A proline, its ring offering a compact nonpolar surface, sits among leucines and acidic side chains at the site considered here on the hydrogenase maturation protease of Prochlorothrix hollandica. The binder is a 77-residue minibinder with three helices. All structures and binding effects below are inferred by computation, and none has been observed experimentally.

Target sequence: MGKTLGKTLIIGYGNTLRQDDGVGYGMAETVAEWGLPGVTCRSVHQLTPDLALLLVEVEQVIFIDVFRWQGEPGDRPSYRVEPVAVGGTRNPVGHSCNPRSILALGRSLFGATCTATWLLIPGQDFGFGETLSPLTIAAQAEALAYLNAILIPDAPS

Starting binder: SRRTRAEREREVYRLLARVYRELAKVYGVEDPEEVRRELEELIRLKEERLLEIAREPDPRERARLIIQLAAASLESR

Structure prediction before any mutation:
Amino acid sequence: MGKTLGKTLIIGYGNTLRQDDGVGYGMAETVAEWGLPGVTCRSVHQLTPDLALLLVEVEQVIFIDVFRWQGEPGDRPSYRVEPVAVGGTRNPVGHSCNPRSILALGRSLFGATCTATWLLIPGQDFGFGETLSPLTIAAQAEALAYLNAILIPDAPS
Amino acid sequence: SRRTRAEREREVYRLLARVYRELAKVYGVEDPEEVRRELEELIRLKEERLLEIAREPDPRERARLIIQLAAASLESR
């Protein structure tokens, strides 16, 4: 019997009116529909500092965002999974709120001890609109399968 | 809850100071003198709002409101 996964927080963010920039928002909505016990989801258009309060109650947080794909035609990028570093260098210049700052606030102000992971989905189109590009749809499907695999424990042996 | 009004008010001001100092780092305000000056101005300008927040019985909601107040101040710089 493995350990319980503990409480997981999913924060998907992005502008749903800018095509692929909405993928993180939409993925968090999709995961919420799975109704998984121990998994809490938030879909937001941008990160805000009060999200740091949510980190106290969970063992892990997964931030879902887009990254701009600039590779060659014909290449097929995939999602990326990266840790959000704690105790790294100072906050990036000019940024008001990102996953590193939210994690830092949660730890500094509220004693949060969760791990933090960045799930990054490649995006191609960022014009006005709500439709995801085919590249982003395909990567989203792979990333949702990944989330399904890590959030739903195997049956007991 | 039976906390006195004065105790809740002190807790609100103490938390605001901690929150403001940490958020100032996120927003790139690193001069301690500037942070102190701006925090004092925020307290002066928003005293009635802070007292309203102190009447909120849920400490998590108080913290959320304090974070929002501090962030709004720093974003408007």

The binder's first helix lies against target P49, S101, L105, S108 and L109, and its third against P49, D50, L53, E57 and F110. Mutations are always in the binder. Each round is compared with the reference, the best design so far, which changes only when a variant surpasses it.

Round 1 introduces R2P, L23A and V26I. Loop residue R2 has no steady target contact, while in the first helix L23 rests on target P49 and L105, and V26 on S101 and L105. The variant is predicted to bind worse. I26 keeps the valine's partners, but A23 only grazes L105, so lost nonpolar contact is a plausible cause.

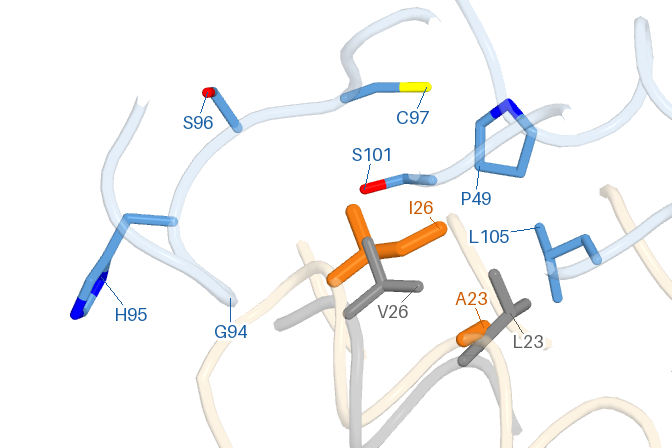
V26I and L23A near target P49, S101 and L105, with old side chains gray, new ones orange and target residues blue. Here and below, any dashes link polar atoms that lie close in one sampled model; the text goes by what most predictions agree on, which may be fewer bonds.

Round 2 combines E22D, K25I and V26A in the first helix. E22 hydrogen-bonds to target S108 and lies against L109, K25 has no lasting partner, and V26 covers S101 and L105. Predicted binding is far worse, and the binder cannot be placed reliably. The shorter side chains at 22 and 26 may both fall short of the target.

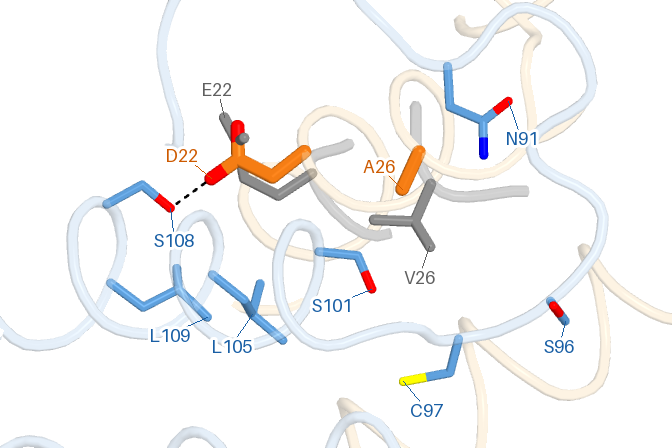
V26A and E22D with target S101, L105, S108 and L109.

Round 3 tests R18S, E22L and R64Y. R18 lies on target L109, E22 bonds to S108, and R64, in the third helix, contacts D50 and L53. This design is predicted to bind much worse, with no dependable binding geometry. Leucine cannot make the glutamate's hydrogen bond, and losing the arginines removes long, positively charged side chains, either of which could matter.

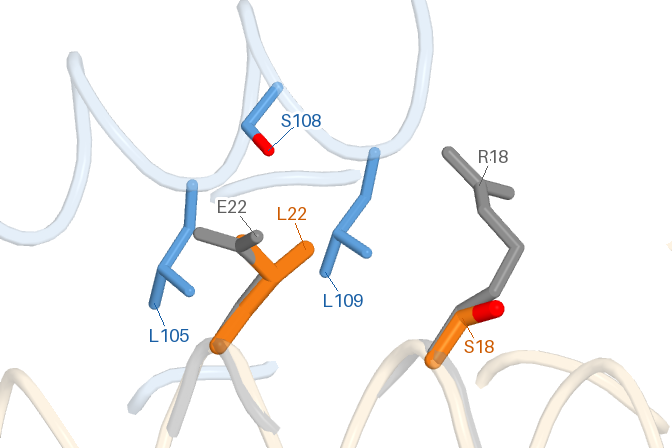
E22L and R18S overlaid on the earlier design's pose, beside target L105, S108 and L109.

Round 4 brings V19I, E47R and E75R. V19 touches target L109, whereas E47 in the second helix and E75 in the third have no steady partners. The variant is predicted to bind better and becomes the reference. I19 stays on L109, neither arginine finds a lasting contact, and R64 leaves D50. The contacts do not explain the gain, though a more positive binder might suit a site containing D50 and E57.

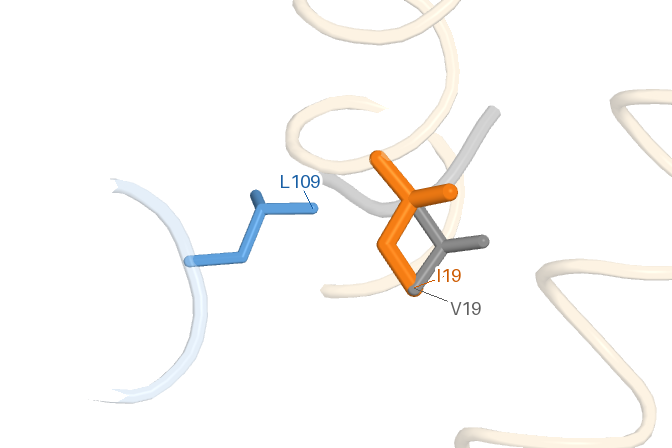
V19I beside target L109.

Round 5 applies V26W, G28D and I67M. In the new reference, V26 covers target S101 and L105 and makes a backbone-to-backbone hydrogen bond with N91. Loop residue G28 brushes R90, and I67 in the third helix meets P49, D50, L53 and F110. The model predicts far worse binding. W26 spreads over P49, C97, S101, I102 and L105 without the N91 bond, D28 has no steady partner, M67 leaves L53, and E22 loses its bond to S108. The bulky indole may displace the first helix.

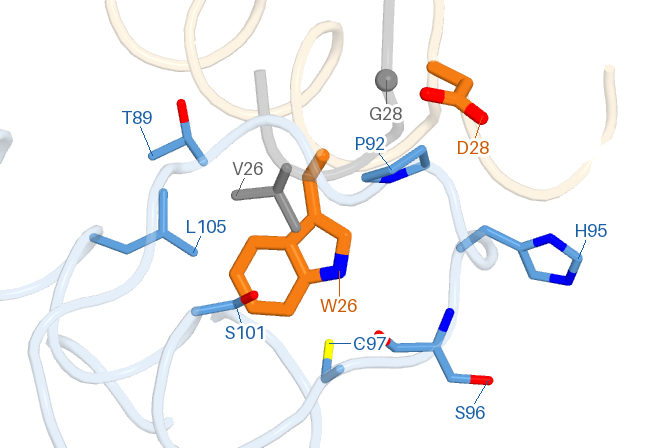
V26W and G28D near target P92, C97, S101 and L105.

Round 6 makes L23Q, E30L and R75Y. L23 sits on target P49 and L105, loop residue E30 forms a salt bridge with R90, and R75 has no stable contact. Binding is predicted to be much worse, and the binder's position is uncertain. Placing a polar amide on a nonpolar patch and removing an ion pair are both plausible costs.

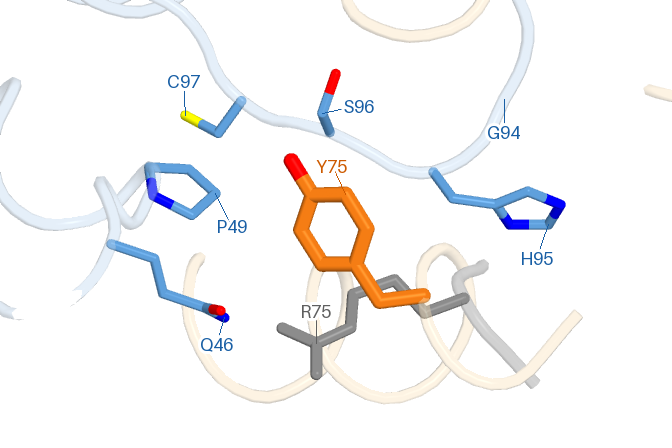
R75Y with target Q46, P49, H95 and C97.

In round 7 the mutations are L23A, E48A and R75E. Only L23 has steady target partners, P49 and L105. The combination is predicted to bind far worse and yields no trustworthy complex. As in round 1, alanine may leave the patch uncovered, although the charge reversal at 75 could contribute.

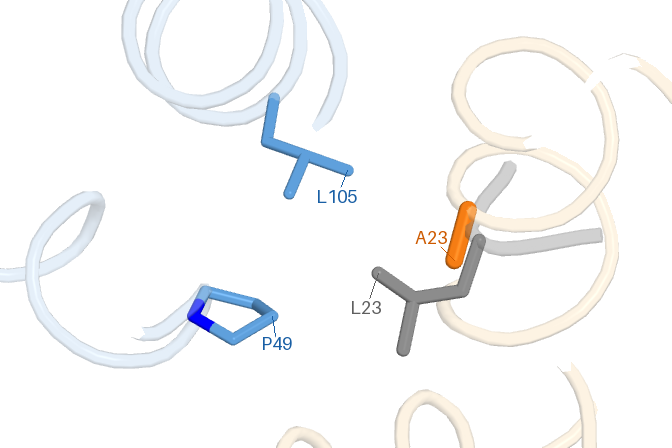
L23A with target P49 and L105.

Round 8 joins I19V, K25Y and R64M. I19 contacts target L109, K25 skims R90, and R64 rests on L53. Predicted binding is again much worse. V19 hardly reaches L109, Y25 settles on P92, M64 keeps L53, and R18 loses a hydrogen bond to the L109 backbone. That loss, or the missing positive charge near D50, may outweigh the tyrosine's new contact.

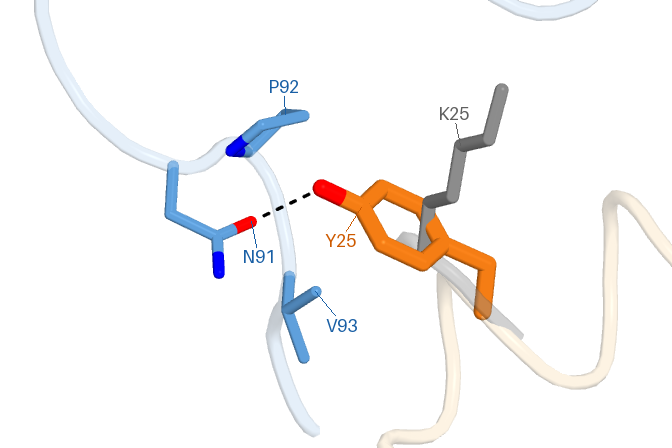
K25Y beside target N91, P92 and V93.

Round 9 examines V26T, E30Q and I67V. V26 engages target N91, S101 and L105, E30 pairs with R90, and I67 spans P49, D50, L53 and F110. These changes are predicted to make binding far worse, leaving the docking unresolved. Though conservative in shape, they add polarity, remove a charge and shorten a nonpolar side chain, respectively, and the costs may accumulate.

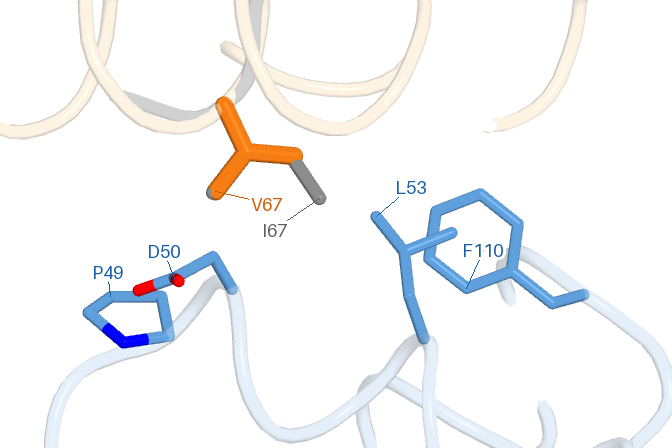
I67V superimposed on the earlier design's pose, with target P49, D50, L53 and F110.

Round 10 introduces A17P, I19A and I67M. A17 has no regular target contact, I19 lies on L109, and I67 on P49, D50, L53 and F110. The design is predicted to bind better, and all three mutations carry forward. P17 finds no partner and A19 only brushes L109, while M67 exchanges L53 for L109. Binder A63 gains F110, and R64 regains D50. Flexible methionine may use room vacated at 19, which would fit its failure to reach L109 beside I19 in round 5.

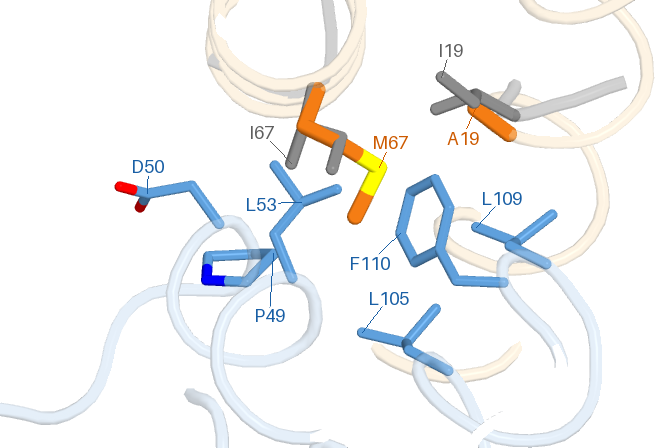
I67M and I19A among target P49, D50, L53, L109 and F110.

Round 11 changes the third helix with R60V, I66T and S73A. R60 forms a salt bridge with target E57, and the other two lack steady contacts. Much worse binding is predicted, with no reliable placement. Valine cannot pair with E57, the most evident explanation.

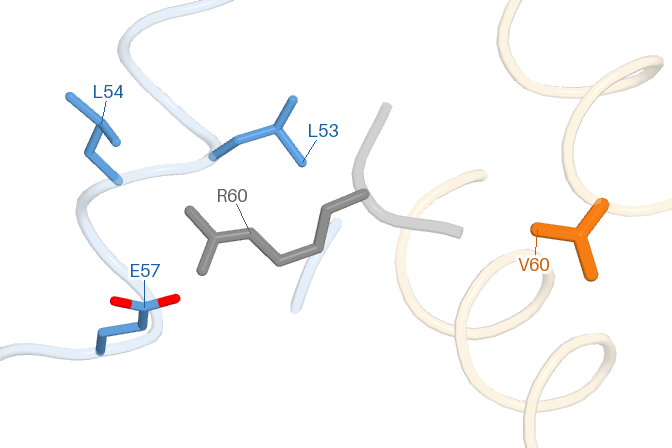
R60V mapped onto the earlier design's pose, near target L53, L54 and E57.

Round 12 combines E22D, Y27R and R60Q. E22 lies along target S108 and L109, Y27 at the end of the first helix rests on H95, and R60 pairs with E57. The variant is predicted to bind far worse, and its orientation is indeterminate. Reach, an aromatic ring and a charge are lost together, so the cause cannot be assigned.

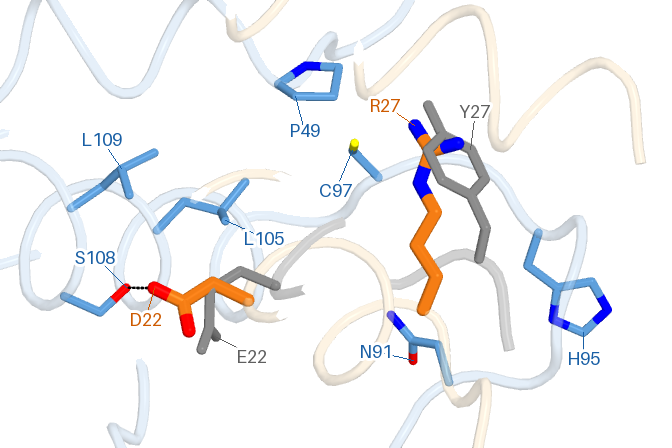
E22D and Y27R with target H95, L105, S108 and L109.

Round 13 tests R2P, L23I and S73A. Neither R2 nor S73 steadily touches the target, and L23 covers P49 and L105. Binding is predicted to be better, making this the reference. I23 keeps the same partners, and P2 and A73 gain none, so the contacts leave the improvement unexplained. Isoleucine may fit the patch more closely, or alanine may steady the third helix.

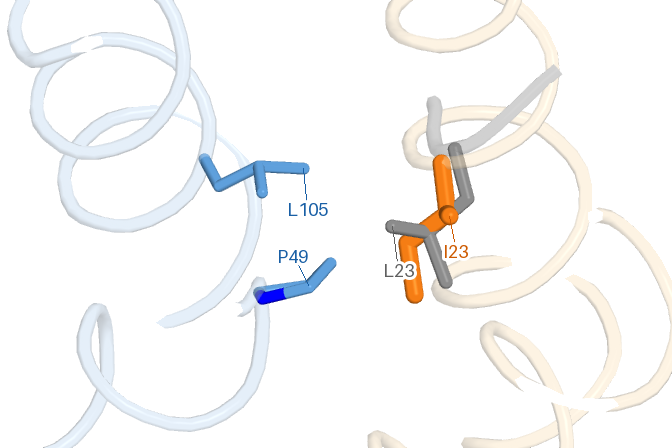
L23I against target P49 and L105.

Round 14 applies A19V, R62Q and M67I. A19 grazes target L109, R62 has no lasting partner, and M67 contacts P49, D50, L109 and F110. The result is predicted to bind worse. V19 now rests on L109, while I67 trades L109 for L53. This supports, without isolating, a benefit from pairing a small residue at 19 with methionine at 67.

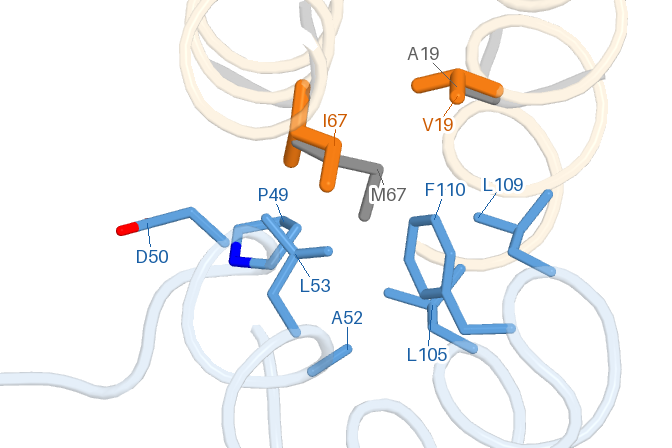
M67I and A19V near target P49, L53, L109 and F110.

Round 15 makes R18E, R64Y and R75K. R18 lies on target L109 and hydrogen-bonds to the S108 backbone, R64 contacts D50 and L53, and R75 has no steady partner. Predicted binding is far worse, and no credible arrangement emerges. Glutamate cannot donate a hydrogen bond to a backbone carbonyl, and tyrosine offers D50 no countercharge, so both are likely liabilities.

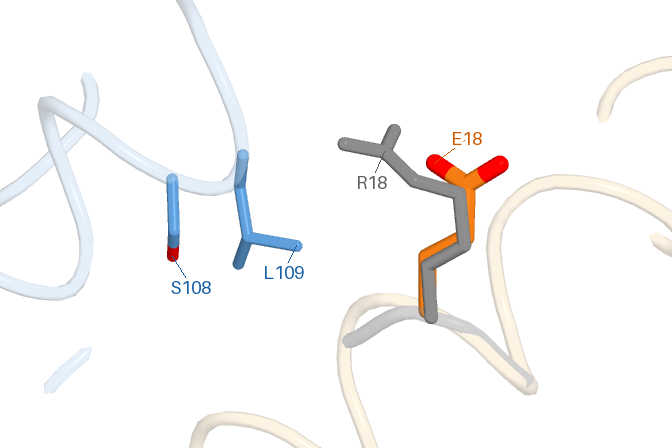
R18E laid over the earlier design's pose, beside target S108 and L109.

Round 16 brings V26A, Y27W and E30R. V26 touches target C97, S101 and L105, Y27 rests on H95, and E30 pairs with R90. The variant is predicted to bind worse. W27 reaches P49, H95, S96 and C97 and hydrogen-bonds to the S96 backbone, and binder V29 gains H95. However, A26 retains only L105 and R30 loses the salt bridge, which may more than offset those gains.

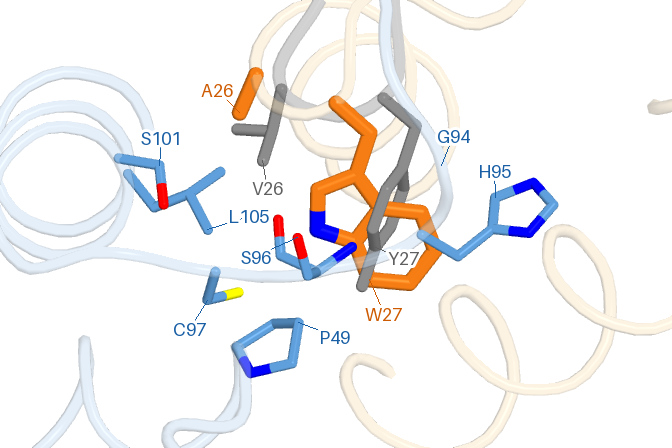
Y27W and V26A with target P49, H95, S96, C97 and L105.

In round 17 the mutations are I23L, E41R and M67I. I23 sits on target P49 and L105, E41 in the second helix has no steady contact, and M67 meets P49, D50, L109 and F110. Far worse binding is predicted. L23 keeps its partners, R41 finds none, and I67 again swaps L109 for L53. Binder Q68 loses D50 and A71 loses P49, suggesting that the third helix seats less well.

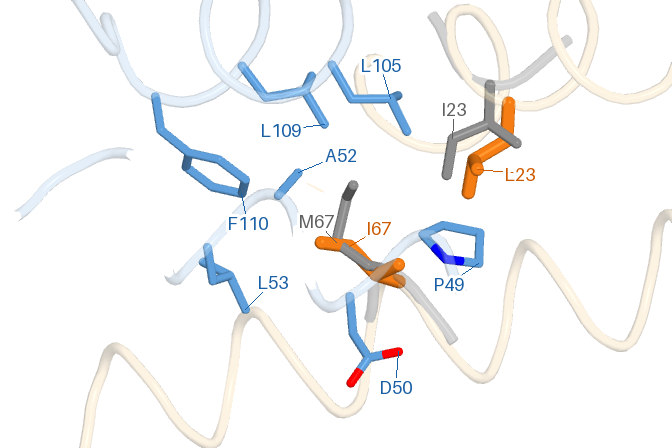
M67I and I23L among target P49, D50, L53, L105 and L109.

Round 18 examines Y27R, A63S and R64H. Y27 contacts target H95, A63 contacts L53, and R64 both D50 and L53. This design is predicted to bind much worse. R27 merely skims P49, G94 and H95, S63 stays on L53, H64 keeps only D50, and binder V26 loses C97. Looser packing at both the target loop and L53 is a likely cause.

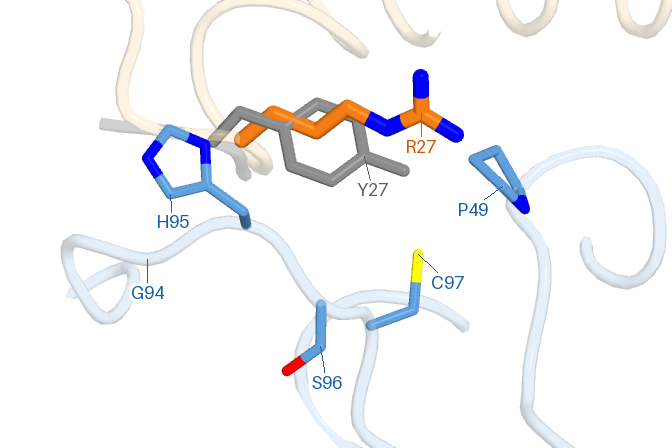
Y27R near target P49, G94, H95 and C97.

The best design is that of round 13, carrying R2P, A17P, V19A, L23I, E47R, I67M, S73A and E75R. It is predicted to bind far better than the start, with a confidently modelled interface.

Final binder: SPRTRAEREREVYRLLPRAYREIAKVYGVEDPEEVRRELEELIRLKRERLLEIAREPDPRERARLIMQLAAAALRSR

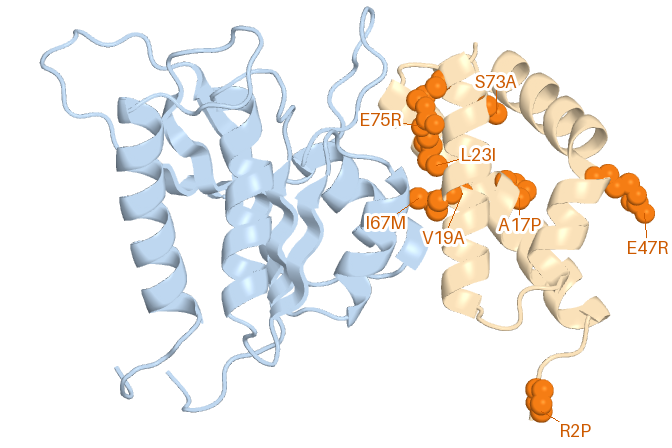
The final complex, with the target pale blue, the binder pale orange and side chains that differ from the start as orange spheres.

Because every round changes several residues, preferences at single positions remain inferences. The predictions favor a nonpolar center in the binder: isoleucine at 23 on target P49 and L105, valine at 26 on C97, S101 and L105, and methionine at 67 reaching P49, L109 and F110, with alanine beside it at 19. Binder L15, A63 and A71 extend this surface over F110, L53 and P49, and aromatic Y27 covers H95. Around it, they favor long polar side chains: R18 and E22 hydrogen-bonding to target S108, E30 pairing with R90, R60 with E57, and R64 and Q68 against D50. They disfavor alanine or glutamine at 23, smaller, bulkier or polar replacements at 26, arginine at 27, shortening E22, and removing or reversing the charges at 18, 30, 60 and 64. Added contacts in one place do not ensure better predicted binding when those anchors are lost.